Researcher: The serine where acyl carrier proteins typically hold their phosphopantetheine arm lies in the site this nanobody covers.

The target is a bacterial acyl carrier protein: MENQEVFDKVVEILKPFAKNEEALGSISLDTSLQKDLEVNSARLVDIVLEIEDNFDIEVSDDDADQVSTVGDAVKLIVAATA

The starting nanobody is: QVQLVESGGGLVQAGGSLRLSCAASGYTSSINAMGWFRQAPGKEREGVAAMIVSRGITLYADSVKGRFTISRDKGKNTVYLQMDSLKPEDTATYYCAAKGYEYRGPPWPHWGQGTQVTVSS

Here is the predicted structure of the unmutated complex.
Amino acid sequence: MENQEVFDKVVEILKPFAKNEEALGSISLDTSLQKDLEVNSARLVDIVLEIEDNFDIEVSDDDADQVSTVGDAVKLIVAATA
Amino acid sequence: QVQLVESGGGLVQAGGSLRLSCAASGYTSSINAMGWFRQAPGKEREGVAAMIVSRGITLYADSVKGRFTISRDKGKNTVYLQMDSLKPEDTATYYCAAKGYEYRGPPWPHWGQGTQVTVSS
């Protein structure tokens, strides 16, 4: 899938979990999930499951550990869907 | 029904360690994820660590990454939270929680009673 298409879908997945609506409004590849969007860390499980369902991929423990920003998530998904 | 029982809380000095346990019983085959949440007085309940149990995927709050480790005992439907390098700001009531694969709502549907962790300076 193309980077922009993946980015748009990731943003839609993150919306229900993000507490910081201002950061959502200015979201970019550099936006941190926990620091900027203020996603509750327990909801990271739910985000992983949503990503797997939406992109039909399996996220590994190593992959999950390396994701901190929106851009990290986009990179993982693009690589897994190639 | 699913029942969750936490244990292992207590009073510990800063820099110390505690290990929390959460034993699940009842319809445990319905569980896909288990996790630990905490709530300090006057604060919102926050997630600390969680595991997708079928694949062993672990996820952590940035504030505890590198200090806390979630693990599982496959044979006993028990998850653990090893808490190292404890800080006074880790003081809270710690709750175990669980959910099935298809559940996506907040809050998670199954909760323990909580165990107190107090970290003194």

Modeller: Every structure and binding outcome here is computed from a modelled interface, not measured. Numbering is sequential along each chain, not an antibody scheme. The serine, target S41, meets the binder's framework, while the CDR loops cover target V45, V48, L49 and the acidic residues around them.

Researcher: What does N32E+P106G do? Binder N32 in CDR1 grazes target L49, and P106 in CDR3 rests against target R43.

Modeller: Predicted affinity is about the same, so the starting design stays. Binder E32 leans on L49, and the G105 and G106 backbones hydrogen-bond to R43, but binder K99 now sits near that like charge. These effects may cancel.

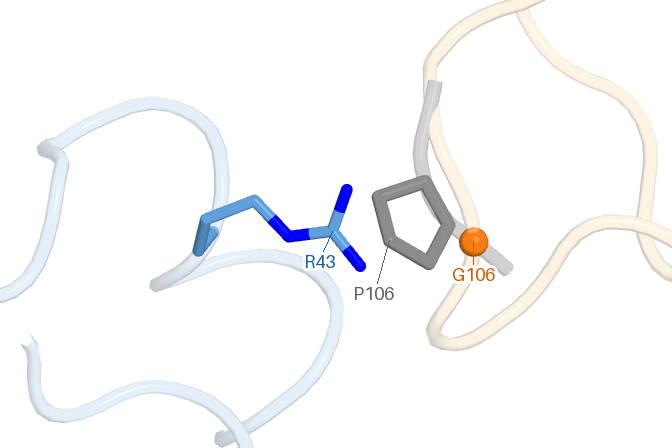
P106G beside target R43, with the old side chain gray, the new residue orange and the target blue. Only one of the repeated predictions is pictured each time, with dashes for its possible hydrogen bonds; only those that persist from model to model count as bonds in the text.

Researcher: And A33N+T58R? Binder A33 in CDR1 hardly reaches target V45, while T58 in CDR2 hydrogen-bonds to target D61 through backbone and side chain.

Modeller: The pair is predicted to strengthen binding greatly and becomes the current lead. N33 sits against V45, and R58 keeps the backbone bond while forming a salt bridge to D61. Charge pairing plausibly helps, though this variant cannot separate the mutations.

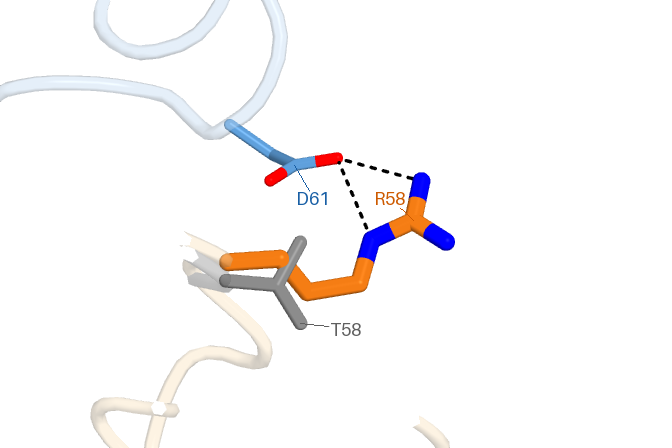
T58R with target D61.

Researcher: What about N33K, at that contact with target V45?

Modeller: It ranks far worse, and the binder cannot be placed reliably. A long, charged side chain may fit poorly beside the hydrophobic valine.

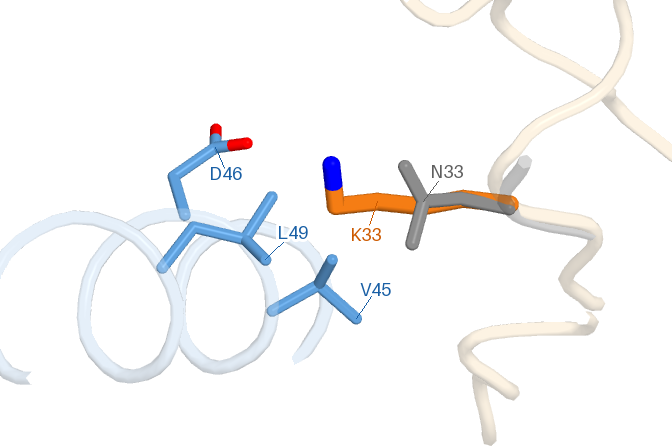
N33K laid onto the earlier design's pose, with target V45, D46 and L49.

Researcher: Binder R55 in CDR2 forms a salt bridge with target E52. How does R55K fare?

Modeller: It ranks level with the current lead and is not kept. Lysine preserves the bridge and lies against E52, while binder I57 shifts from target D61 to V59. Either positive residue seems adequate.

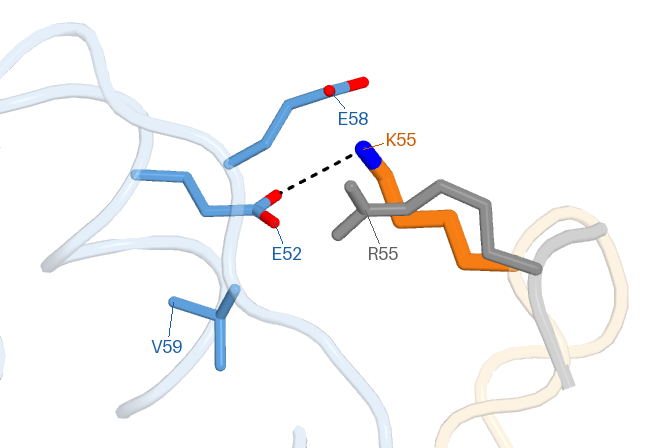
R55K with target E52, E58 and V59.

Researcher: And G56Y, where the CDR2 glycine only brushes target D61?

Modeller: Predicted binding is essentially unchanged, so glycine stays. Tyrosine hardly reaches D61 either, which suggests the ring finds nothing to grip.

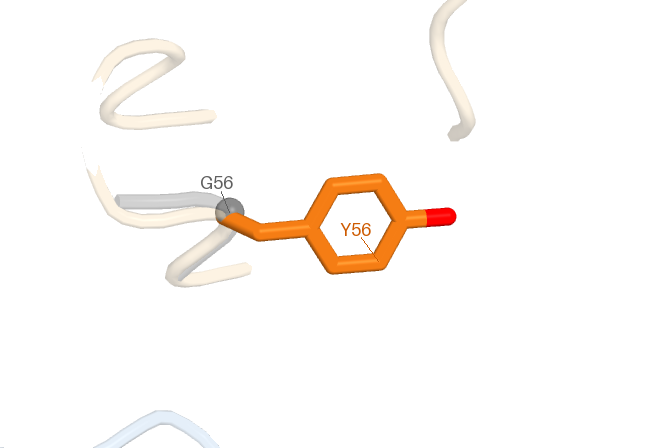
G56Y, with no target residue close enough to draw.

Researcher: What about R58M+L59F? Binder R58 pairs with target D61, and L59 nestles against target L44, V45 and V48.

Modeller: This variant is predicted to destabilize the complex severely, leaving no trustworthy arrangement. Losing the charge, crowding the hydrophobic patch with a ring, or both could be responsible.

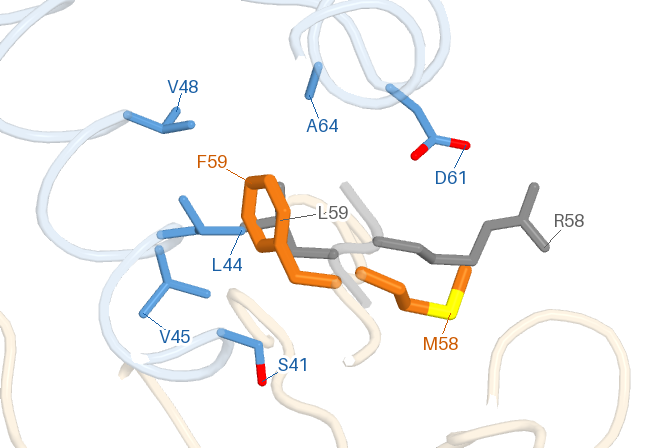
R58M+L59F with target S41, L44, V45, V48, D61 and A64.

Researcher: And R58K alone, at the same bridge to target D61?

Modeller: Predicted affinity is lower. Lysine keeps the backbone bond but makes no bridge. Despite some gains elsewhere, binder L59 also loses target V48, and binder Y101 loses target D53. Positive charge alone seems insufficient here, perhaps because arginine reaches farther and offers a broader hydrogen-bonding group.

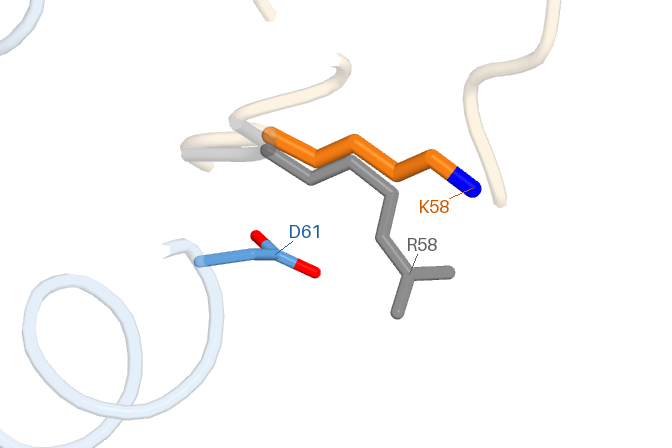
R58K with target D61.

Researcher: What does P106G do by itself? In the current lead, the proline only skims target R43.

Modeller: It is predicted to stabilize the complex and is carried forward. Glycine itself makes little contact, but binder G105 gains a backbone hydrogen bond to R43, and binder R104 trades its bond with R43 for one to the target L49 backbone. Flexibility may let CDR3 settle, outweighing binder Y101's lost contacts and K99's approach to R43. The same mutation brought no gain alongside N32E in the starting design, so context appears to matter.

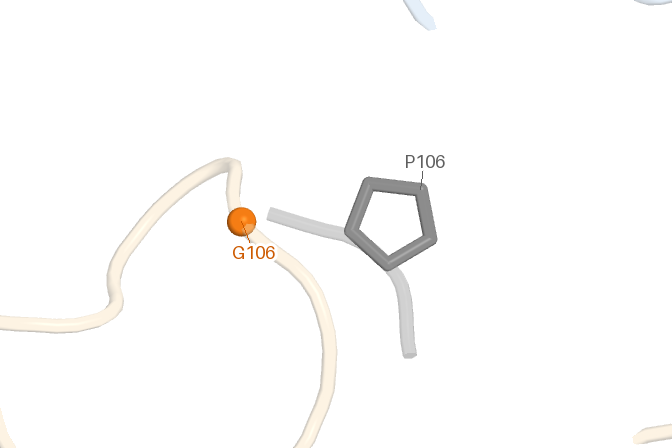
P106G, with the old binder laid onto the new pose and no target residue close enough to draw.

Researcher: What if R58T returns threonine to the position bridging target D61?

Modeller: The reversion ranks far worse. Threonine still hydrogen-bonds to D61, but the salt bridge is gone and no other contact changes. That isolates arginine's contribution and points to the bridge as the reason.

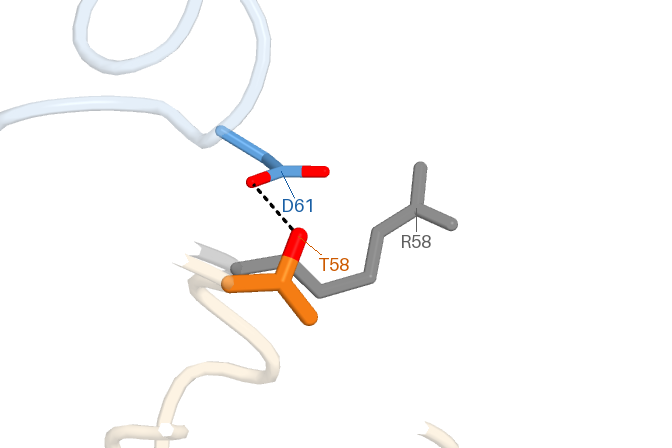
R58T with target D61.

Researcher: Binder K99 in CDR3 bridges to target D46, close to the positive target R43. What about K99R?

Modeller: There is little difference in predicted affinity, and lysine stays. Arginine keeps the bridge without the close approach to R43. Binder R55 gains contacts, but N33 leaves target V45 and I57 leaves target D61, possibly an even trade.

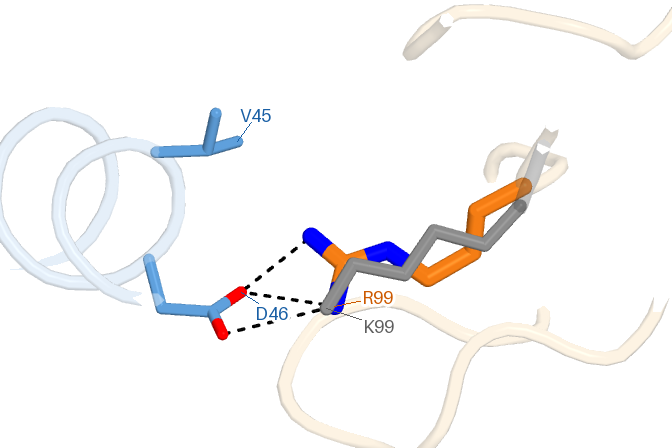
K99R with target V45 and D46.

Researcher: And N33L+R104W? Binder N33 touches target V45. R104 in CDR3 contacts target D46 and L49 and bridges to E50 and D53.

Modeller: Together they are predicted to weaken binding. L33 reaches V45 and L49, and W104 lies across L49, E50 and D53 without the salt bridges. Added hydrophobic contact may not repay lost charge pairing, though neither mutation is isolated.

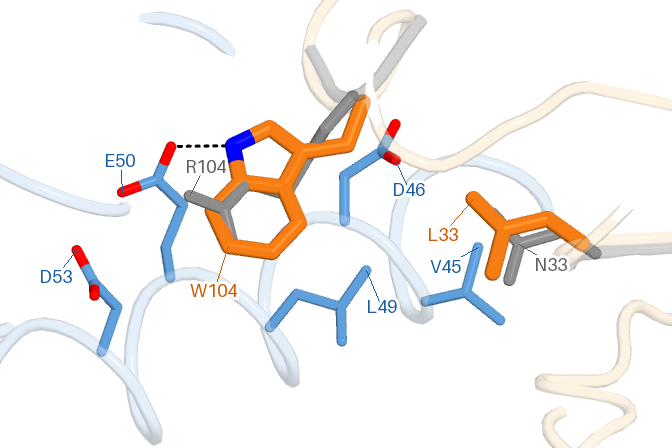
N33L+R104W with target V45, D46, L49, E50 and D53.

Researcher: How about R55P+R104M? Binder R55 currently bridges to target E52 and E58, and R104 to target E50 and D53.

Modeller: Predicted affinity is far lower, with no dependable placement of the binder. Removing both positive charges from an acidic face is a likely cause, and proline could also distort CDR2.

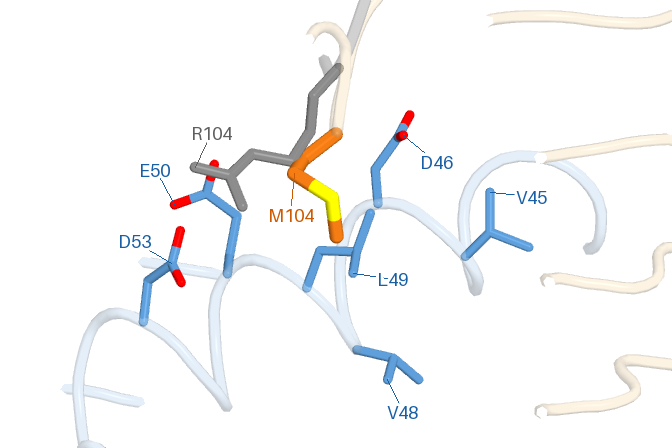
R104M laid onto the earlier design's pose, with target residues including D46, L49, E50 and D53.

Researcher: What of I52L+R58Y? Binder I52 in CDR2 covers target V45, V48 and L49, and R58 holds target D61.

Modeller: They are predicted to weaken binding sharply. Y58 keeps only the backbone bond to D61, and both L52 and binder L59 lose V48. The missing bridge and the looser hydrophobic fit may each contribute.

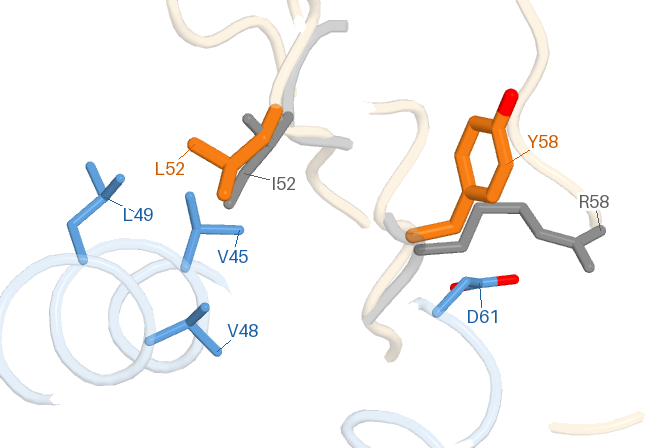
I52L+R58Y with target V45, V48, L49 and D61.

Researcher: And N32E+R55K? Binder N32 grazes target L49, while R55 pairs with target E52 and E58.

Modeller: This variant ranks better and becomes the current lead. K55 lies against E52 and bridges to it, binder I57 moves to target V59, and E32 remains peripheral. The bridges to target E58 and E50 disappear, so the contacts do not readily explain the gain. Each mutation appeared earlier in a neutral variant, and neither can take the credit alone.

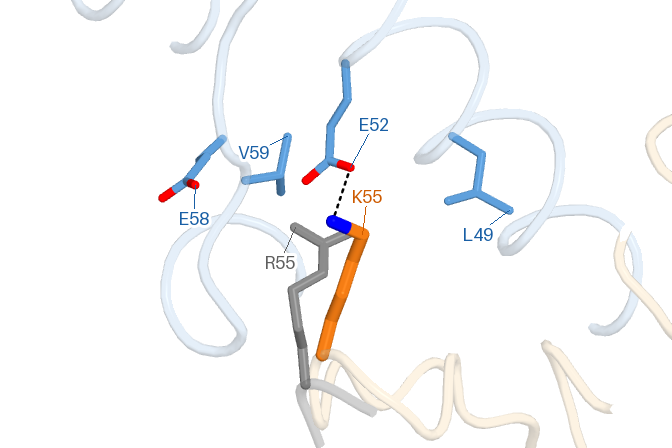
R55K with target L49, E52, E58 and V59.

Researcher: What about I52W+K99H? Binder I52 spans target V45, V48 and L49, and K99 bridges to target D46.

Modeller: The pair is predicted to destabilize the complex greatly. W52 contacts target L49 and E52 instead, binder L59 loses V48, and H99 offers D46 only a hydrogen bond. The ring is probably too bulky for the patch, and the lost charge may add to the cost.

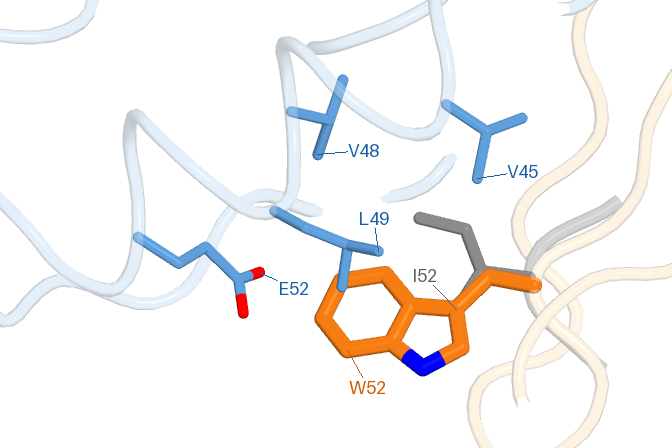
I52W with target V45, V48, L49 and E52.

Researcher: And R58G+G105Y? Binder R58 bridges to target D61, and the G105 backbone bonds to target R43 and D46.

Modeller: Predicted affinity hardly moves, so the current lead stays. G58 keeps only the backbone bond, while Y105 reaches target P16 and F17 and hydrogen-bonds to target E50. Given the cost of replacing R58 in other variants, these new contacts may be compensating.

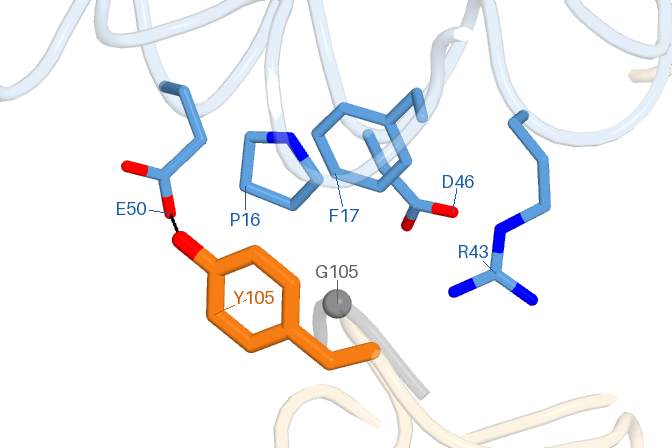
G105Y with target P16, F17, R43, D46 and E50.

Researcher: Which design is best overall?

Modeller: The one carrying N32E+A33N+R55K+T58R+P106G. It ranks far better than the start, and its interface is predicted with confidence.

Its sequence is: QVQLVESGGGLVQAGGSLRLSCAASGYTSSIENMGWFRQAPGKEREGVAAMIVSKGIRLYADSVKGRFTISRDKGKNTVYLQMDSLKPEDTATYYCAAKGYEYRGGPWPHWGQGTQVTVSS

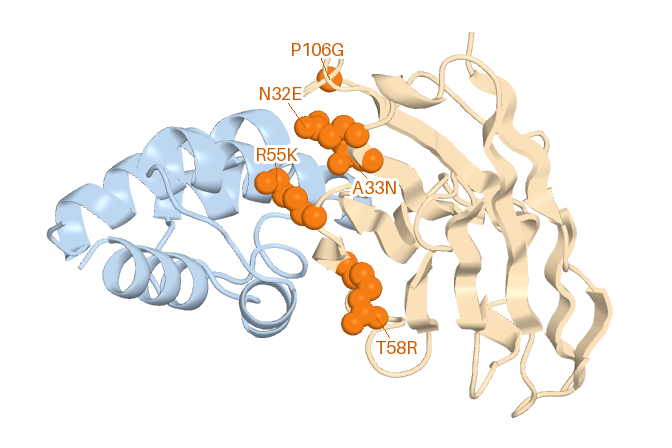
The whole final complex, target pale blue and binder pale orange, with side chains that differ from the start as orange spheres.

Researcher: What does this target want from a binder?

Modeller: The predictions favor a hydrophobic center ringed by positive charge. Binder I52 and L59 fit branched aliphatic side chains against target L44, V45, V48 and L49, with the compact N33 beside V45. In the binder's framework, F37 rests on target A42, while G47, Y60 and D62 supply hydrogen bonds around target S41 and Q34.

On the rim, they favor arginine at binder position 58 for target D61, where lysine falls short. Either lysine or arginine serves at 55 for target E52 and at 99 for target D46. Binder R104 pairs with target D53, binder K65 pairs with target D65, and glycine at 106 seems to help the CDR3 backbone meet target R43.

They disfavor lysine at binder position 33 and giving up R58 without compensation. On the less certain evidence of paired mutations, they also disfavor aromatic rings at 52 or 59 and stripping positive charge from 55, 99 or 104.